The target is the lipase secretion chaperone from Vibrio, a helical protein that helps a secreted lipase reach its folded form; the sequence below may be one domain of it. Every structure and every verdict here is computed, and nothing has been tested at the bench.

Target sequence: ESERNNALAKQLEQASQLGSQDKYIARVALVGDAGAQRLQKLDEQRASFETKLATYLKQGQDILNRNFLGQDEKQAEIIALRKQSFDATQWRRIEALERIHDSQN

The starting design is a minibinder of 65 residues.

Starting design: MSELEKKFKKKAKEAGLSESDQKIAYKVVKHLFGLDENEEEAAALVDDEELSEVAKVLASVFNKQ

The predicted pose of the binder on its target:
């Protein structure tokens, strides 16, 4: 049983490397139609979040590049941008990701 | 054990996965979310609802006879 579940996990890991249509087909075989639909929706939600995050980080960098703003003004504008871009339940998550992004420069 | 793995195991236990299957399922989670060695970034990139959803999908097939 655990050997079967480990094999299933490896197949799901391999499926994650496939393009969307092939990935969906492989997932149906592994977790059934309902499970595959749930994982596809999850992938779509994550892609949407990643796109929104990338846009936010770019806009934040543009604010940081405005030489006419002081540091306090830049921070206030970034906070306002965060509040406009994400639901309040996500703000701590976005702050953490922004700090990680900034440290990697 | 990473913060992400702790959070996932909590959701996986709630979904009905055995402790051994929780470890197996976590391998899928890491690949599904494209996670690497930066565990702080991984914990920030993945939200509790996403972990719960994956745990439920995996429990439905891992527990099937």
């Amino acid at each position: 049983e655990s050997e079967r579940n480990n094999a299933l996990a490896k197949q799901l890991e391999q499926a994650s490397q496939l393009g969307s249509q092939d990935k969906y087909i492989a997932r149906v075989a592994l977790v059934g139609d309902a499970g595959a639909q749930r994982l596809q929706k999850l992938d779509e939600q994550r892609a949407s979040f990643e796109t929104k995050l990338a846009t936010y980080l770019k806009q934040g960098q543009d604010i940081l590049n405005r030489n006419f703003l002081g540091q306090d003004e830049k921070q206030a504008e970034i906070i306002a941008l965060r509040k406009q871009s994400f639901d309040a339940t996500q703000w701590r998550r976005i702050e953490a990701l922004e700090r990680i992004h900034d440290s990697q420069n | 054990m990473s913060e992400l793995e702790k959070k996932f195991k909590k959701k996986a236990k709630e979904a009905g996965l055995s402790e051994s299957d929780q470890k197996i399922a976590y391998k899928v989670v890491k690949h599904l979310f494209g996670l690497d060695e930066n565990e702080e970034e991984a914990a920030a990139l993945v939200d509790d609802e996403e972990l719960s959803e994956v745990a439920k999908v995996l429990a439905s097939v891992f527990n099937k006879q």

Three of its helices meet the target. Along helix 2, D21 hydrogen-bonds to the target's N5, I24 rests against N5 and N6, V28 against A9 and L12, H31 against E13, and F33 against L42 and R46. Helix 3 offers A44 and L45, which lie against the target's L97 and make backbone hydrogen bonds, A44 to R93 and L45 to both R46 and R93. On helix 4, E50 forms salt bridges with the target's R46 and R93, E53 forms one with R38, V57 sits among V31, G35, R38 and L39, V61 touches L8 and V31, and F62 covers N5 and L8 while its backbone hydrogen-bonds to N5. This design is the first current lead.

The first candidate combines K27→R on helix 2 with N38→S in a loop. In the lead, K27 only grazes the target's N6 and E13, and N38 does little more than brush Q104. The pair is predicted to be tolerated, with no real change, so the lead stays. R27 now hydrogen-bonds to the target's N6 and forms a salt bridge with E13, while S38 has no steady contact. Arginine keeps lysine's positive charge, which probably explains why it suits a spot facing a glutamate.

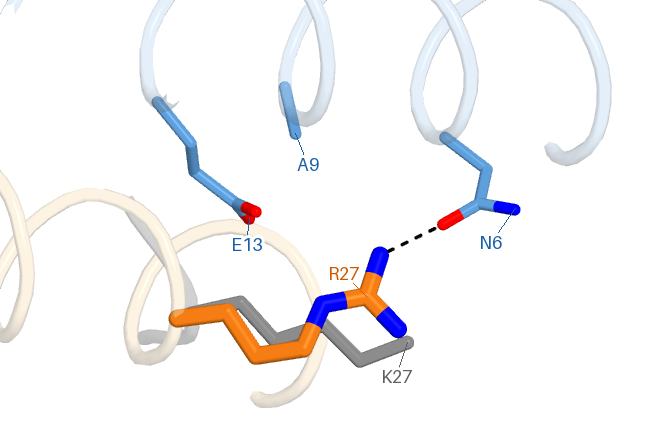
K27→R on the binder, with the old side chain in gray, the new one in orange and the target's N6, A9 and E13 in blue. Only one of the repeated predictions is pictured each time, with dashes for its possible hydrogen bonds; the text follows the consensus of the predictions, so the two can differ.

The next candidate carries I24→Q and V28→L, both on helix 2. I24 lies against the target's N5 and N6, and V28 against A9 and L12. Together they are predicted to be tolerated, and the lead is unchanged. Q24 hydrogen-bonds to the target's N6 and also touches A9; L28 keeps A9 and L12 and reaches E13. The likely reason is that a polar glutamine finds a partner among the target's asparagines, while leucine stays as greasy as valine.

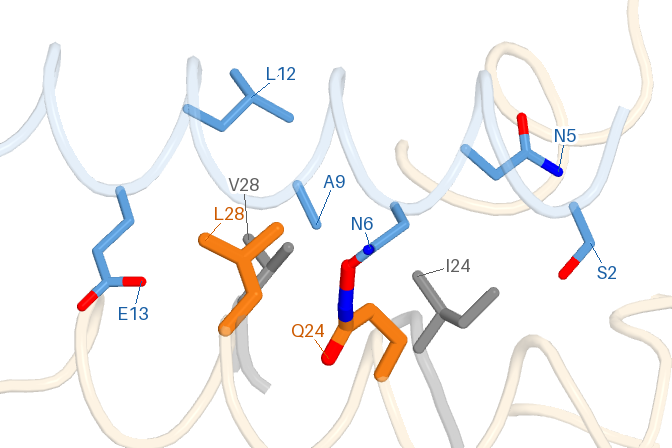
I24→Q and V28→L beside the target's N5, N6, A9, L12 and E13.

On helix 4, V57→T is now paired with K64→E in the loop near the binder's end. V57 sits against the target's V31, G35, R38 and L39, whereas K64 barely meets R4. This candidate is predicted to be damaging and is set aside. T57 keeps only G35, and E64 still just grazes R4. Elsewhere, the binder's E50 loses its salt bridge with the target's R93. Threonine is more polar than valine, which may suit this greasy patch poorly, though the pair doesn't isolate it.

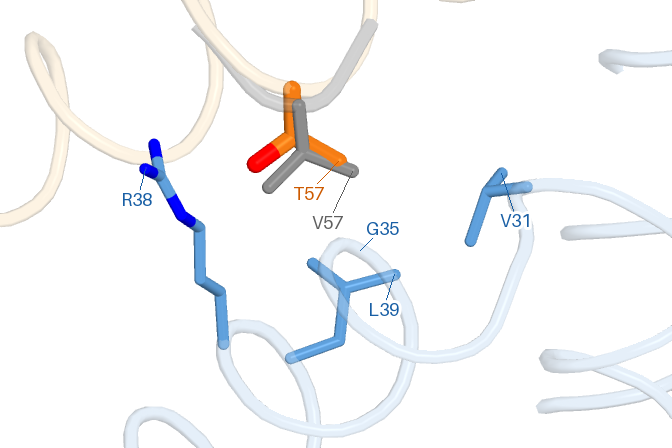
V57→T facing the target's V31, G35, R38 and L39.

Another candidate changes E53→W and F62→L, again on helix 4. E53 holds a salt bridge with the target's R38; F62 covers N5 and L8, with a backbone hydrogen bond to N5. The prediction is damaging, and the lead stands. W53 lies against the target's R38 and L42, and L62 still touches N5 and L8 but without the backbone bond. The binder's E50 also loses its salt bridges with the target's R46 and R93. Removing the negative charge opposite R38 is a plausible cost, but the smaller side chain at 62 could share the blame.

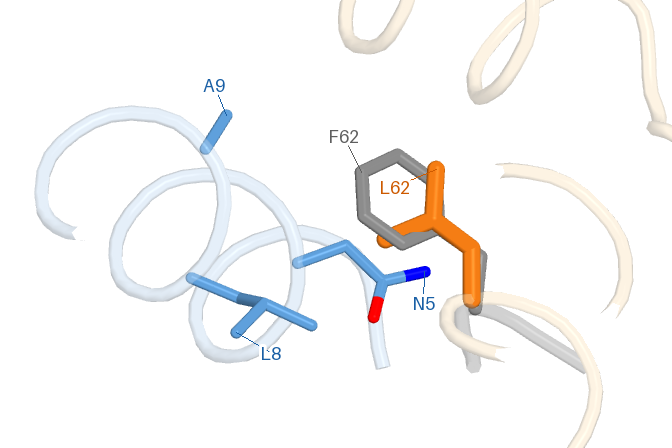
F62→L against the target's N5, L8 and A9.

V57→Q and F62→V come next, altering two greasy helix 4 residues at once. As before, V57 faces the target's V31, G35, R38 and L39, and F62 faces N5 and L8. The combination is predicted to be strongly damaging, so neither replacement is kept. Neither new side chain is placed reliably in the model, so its contacts can't be read. A likely factor is the loss of greasy bulk, since glutamine is polar and valine is much smaller than phenylalanine.

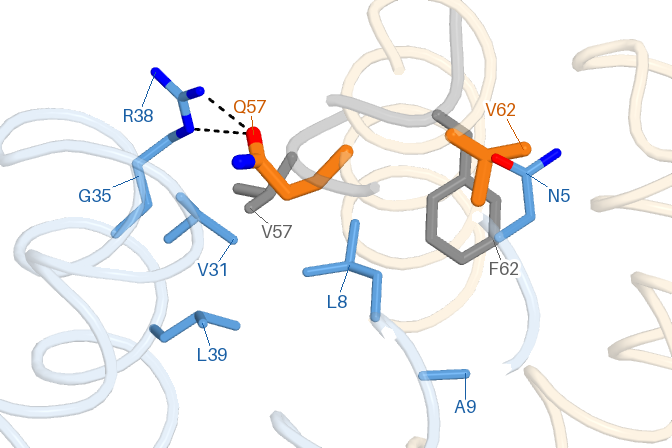
V57→Q and F62→V near the target's N5, L8, V31, R38 and L39.

The following candidate joins L32→H on helix 2 with A44→L on helix 3. L32 lightly touches several target residues, among them R27, L39 and D43; A44 rests against L97 and hydrogen-bonds to R93 through its backbone. It is predicted to be damaging, and the starting design remains the lead. H32 gains hydrogen bonds to the target's R27 and D43, and L44 keeps its backbone bond while adding A96 to L97. Yet the binder's E50 loses its salt bridge with the target's R93 and its packing against R46. The new local contacts don't explain the result, and the pair leaves the responsible residue open.

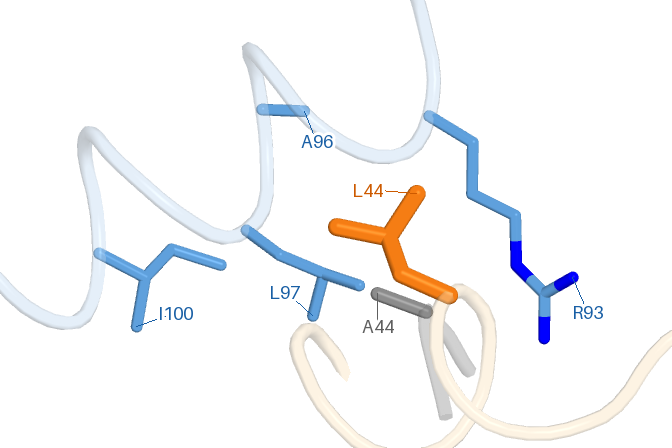
A44→L beside the target's R93, A96, L97 and I100.

I24→L and Q65→D form the next pair. I24 lies over the target's N5 and N6, while Q65, at the binder's very end, lightly touches E1 and R4. The outcome is predicted to be tolerated, with no gain to carry forward. L24 meets the same two asparagines, and D65 has no steady contact. Leucine and isoleucine are alike in size and greasiness, which probably accounts for the quiet result at position 24.

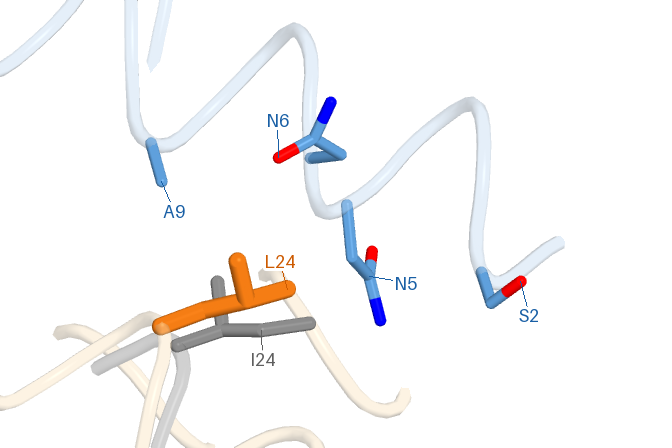
I24→L over the target's N5 and N6, with S2 and A9 nearby.

In this candidate both aromatic anchors change: F33→Y on helix 2 and F62→R on helix 4. F33 sits against the target's L42 and R46, and F62 against N5 and L8. The prediction is strongly damaging, and the lead is untouched. Y33 keeps R46 but not L42, while R62 merely grazes N5. The binder's I24 and V61 also lose some of their contacts. Putting a charged side chain where a greasy aromatic one covered L8 is the likelier cause, although the tyrosine can't be cleared.

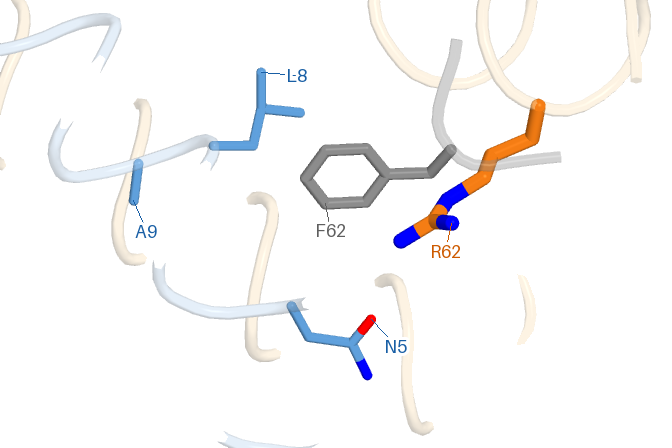
F62→R near the target's N5, L8 and A9.

I24→Y on helix 2 is then tried with A44→V on helix 3. I24 touches the target's N5 and N6; A44 touches L97 and bonds to R93 through its backbone. This too is predicted to be tolerated, and the lead doesn't move. Y24 hydrogen-bonds to the target's S2 and still covers N5 and N6, while V44 reaches R93, A96 and L97. The binder's E50 gives up its salt bridge with the target's R93. Tyrosine offers both a ring and a polar group, which probably fits this mixed surface.

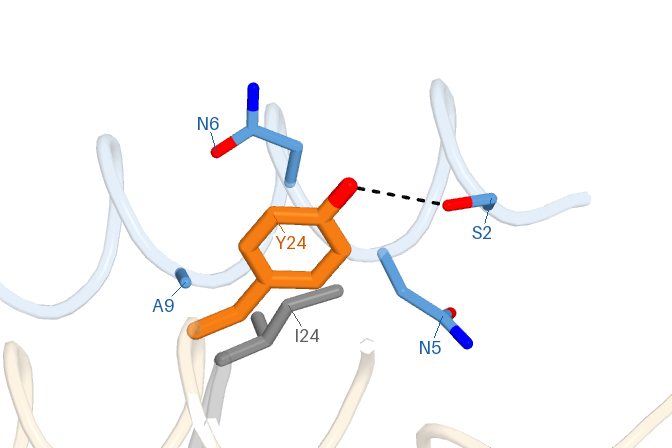
I24→Y beside the target's S2, N5, N6 and A9.

Helix 3 and the loop after it supply the next candidate, A44→L with D47→A. A44 has its contact with the target's L97 and its backbone bond to R93, and D47 only brushes Q90 and R93. The pair is predicted to be advantageous, and both replacements are carried forward in a new current lead. L44 keeps the backbone bond and spreads over the target's R93, A96 and L97; A47 barely meets R93. The binder's E50 loses its salt bridge with R93 but still has R46. A larger greasy side chain against A96 and L97 is a reasonable explanation, though the contribution of A47 isn't separated.

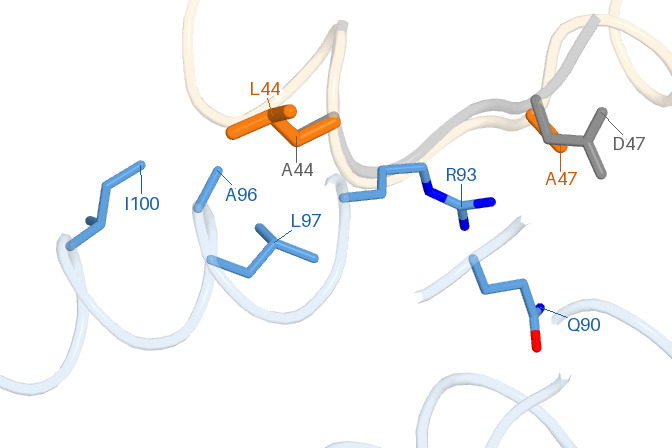
A44→L and D47→A around the target's Q90, R93, A96 and L97.

On this new lead, K27→R is combined with H31→A, both on helix 2. K27 grazes the target's N6 and E13, and H31 rests against E13. The candidate is predicted to be tolerated, leaving the lead as it is. R27 hydrogen-bonds to the target's N6 and forms a salt bridge with E13, and the small A31 still touches E13. The added charge pairing may make up for the trimmed histidine.

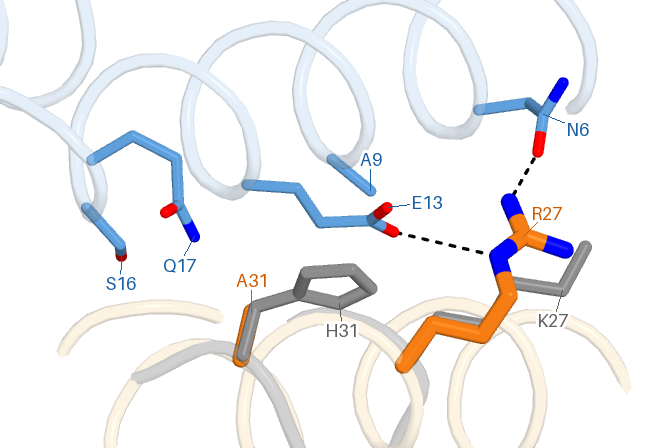
K27→R and H31→A near the target's N6, A9, E13 and S16.

K27→N and F33→D follow on the same helix. K27 has its slight contact with the target's N6 and E13, while F33 lies against L42 and R46. The prediction is damaging, and neither change is kept. N27 loses steady contact altogether. D33 forms a salt bridge with the target's R46 but comes near D43, which carries the same charge. Swapping a greasy ring for an acid beside L42 and D43 is the probable problem, with the loss of lysine's charge a possible second one.

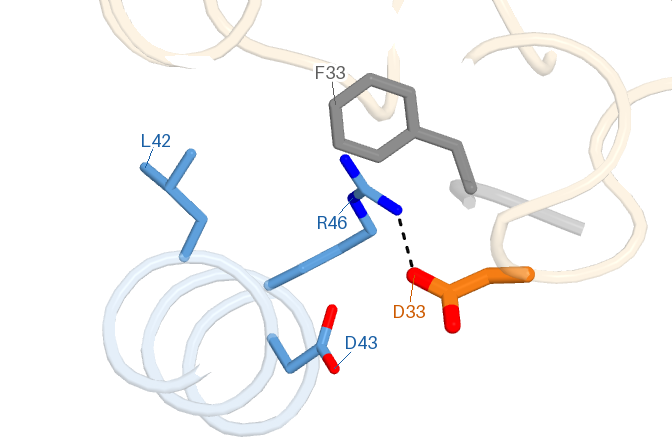
F33→D facing the target's L42, D43 and R46.

The next candidate pairs E41→D with L45→K, both on helix 3. In the current lead E41 sits against the target's I100, and L45 against L97. Together they are predicted to be advantageous, and both enter the current lead beside L44 and A47. D41 keeps its place against the target's I100, and K45 makes backbone hydrogen bonds to R46 and R93 while its packing against L97 is gone. The contacts don't clearly explain the gain: aspartate keeps glutamate's charge, and lysine has no opposite charge recorded as a partner. Credit belongs to the pair.

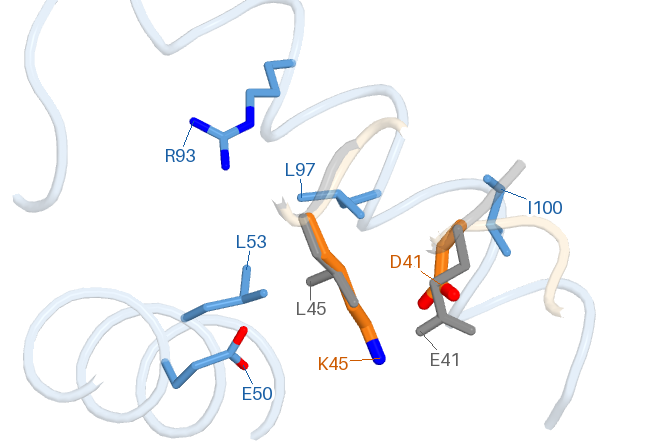
E41→D and L45→K near the target's R93, L97 and I100.

Back on helix 4, K56→S is joined by V61→T. K56 barely touches the target's R38; V61 covers L8 and V31 and hydrogen-bonds to R4 through its backbone. The result is predicted to be tolerated, and the lead holds. S56 hydrogen-bonds to the target's R38, and T61 keeps V31 but lets go of L8 and R4. Threonine is close to valine in size, which may be why the swap is absorbed here.

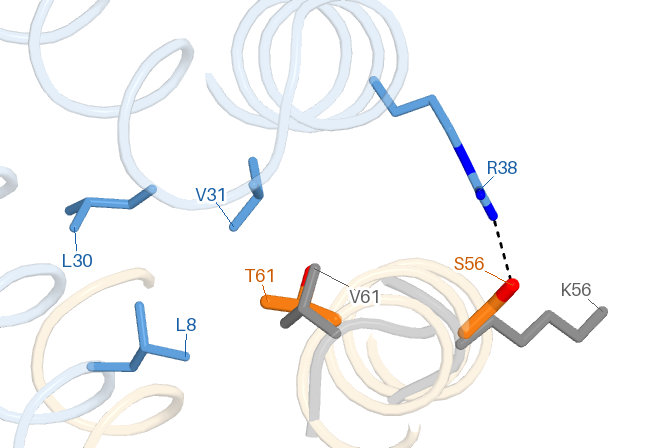
V61→T and K56→S beside the target's L8, V31 and R38.

K56→S also appears with Q65→N. K56 has its glancing contact with the target's R38, and Q65 now both touches and hydrogen-bonds to E1. This candidate is predicted to be tolerated, so the lead is unchanged. S56 hydrogen-bonds to the target's R38, and N65 to R4 instead of E1, while the binder's V61 loses its backbone bond to R4. Asparagine is a shorter version of glutamine with the same polar character, a likely reason for the small effect.

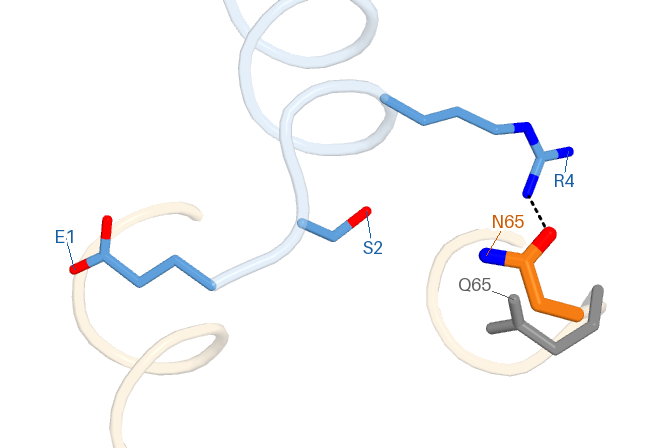
Q65→N at the target's E1, S2 and R4.

V61→T and Q65→N are then made together. V61 covers the target's L8 and V31 with a backbone bond to R4, and Q65 holds E1. The pair is predicted to be tolerated, with nothing carried forward. T61 keeps only V31, and N65 just grazes E1 and R4; the binder's K64 also loses its backbone bond to R4. Both replacements stay near the original size, which probably limits the harm.

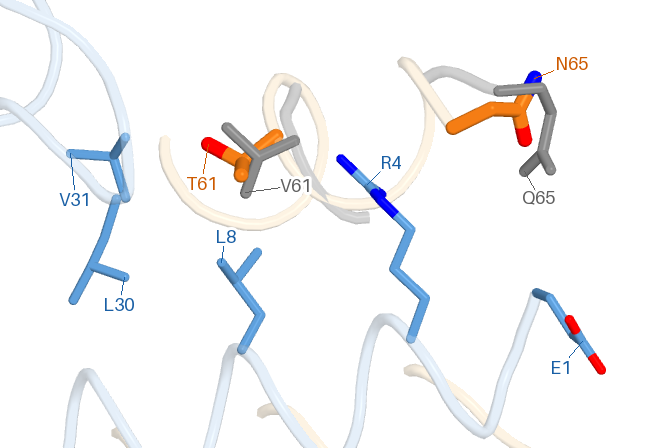
V61→T and Q65→N near the target's E1, R4, L8 and V31.

K27→R with H31→A is tested on the updated lead, where K27 grazes only the target's E13 and H31 rests against that same residue. It is predicted to be tolerated, and the lead keeps K27 and H31. R27 hydrogen-bonds to the target's N6 and forms a salt bridge with E13, which A31 still touches. As on the earlier lead, arginine's opposite charge to E13 plausibly offsets the smaller side chain at 31.

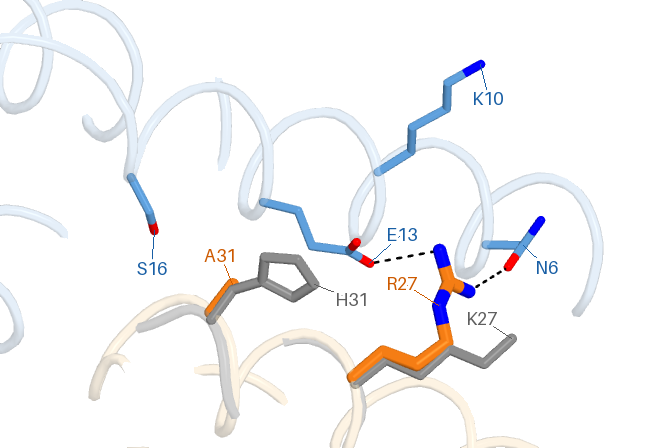
K27→R and H31→A facing the target's N6, K10, E13 and S16.

K27→R is next paired with Q65→N. K27 has its faint contact with the target's E13, and Q65 its hydrogen bond to E1. The prediction is tolerated, so neither is adopted. R27 regains the hydrogen bond to N6 and the salt bridge with E13, whereas N65 has no steady contact and the binder's K64 loses its backbone bond to R4. The gain on one side may balance the loss on the other.

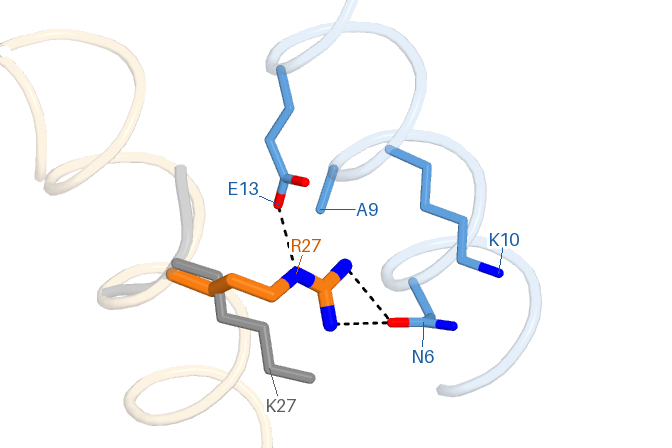
K27→R beside the target's N6, A9, K10 and E13.

The overall best is therefore the lead carrying A44→L, D47→A, E41→D and L45→K. It is predicted to be better than the starting design, with a confidently modelled interface.

Final design: MSELEKKFKKKAKEAGLSESDQKIAYKVVKHLFGLDENEEDAALKVADEELSEVAKVLASVFNKQ

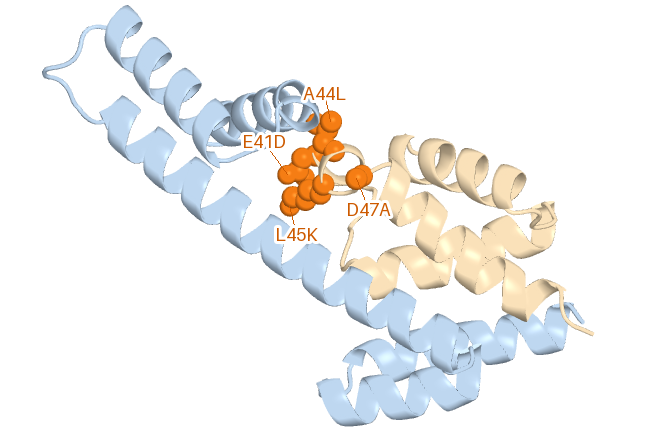
The whole final complex, with the target in pale blue, the binder in pale orange and the side chains that differ from the start as orange spheres.

What this target wants, as far as the predictions show, is a greasy core framed by well-placed charges. They favor keeping phenylalanine at 62 against the target's N5 and L8, since leucine, valine and arginine all sit in damaging candidates. They favor phenylalanine at 33 against L42 and R46, where tyrosine and aspartate fare no better, and valine at 57 among V31, R38 and L39, where threonine and glutamine do poorly. Each of those replacements came with a partner, so the blame stays shared. Position 61 is more forgiving: threonine is tolerated there.

On helix 3, the predictions favor leucine at 44 over the target's A96 and L97 when it comes with alanine at 47, but the same leucine sits in a damaging candidate with histidine at 32, so it is no guarantee. Aspartate at 41 with lysine at 45 is also favored, as a pair and without a clear reason. Acids at 50 and 53 face the target's arginines R46 and R38, and keeping them looks prudent; tryptophan at 53 appears only in a damaging candidate.

The edges leave room to adjust. Position 24 accepts glutamine, leucine or tyrosine over the target's asparagines, and 27 accepts arginine opposite E13, while asparagine there appears only in a damaging pair. Serine at 56, alanine at 31 beside arginine at 27, and asparagine or aspartate at 65 are all tolerated in the pairs tried. The changes to avoid first are polar or charged side chains in the greasy core at 33, 57 and 62, and trimming the ring at 62.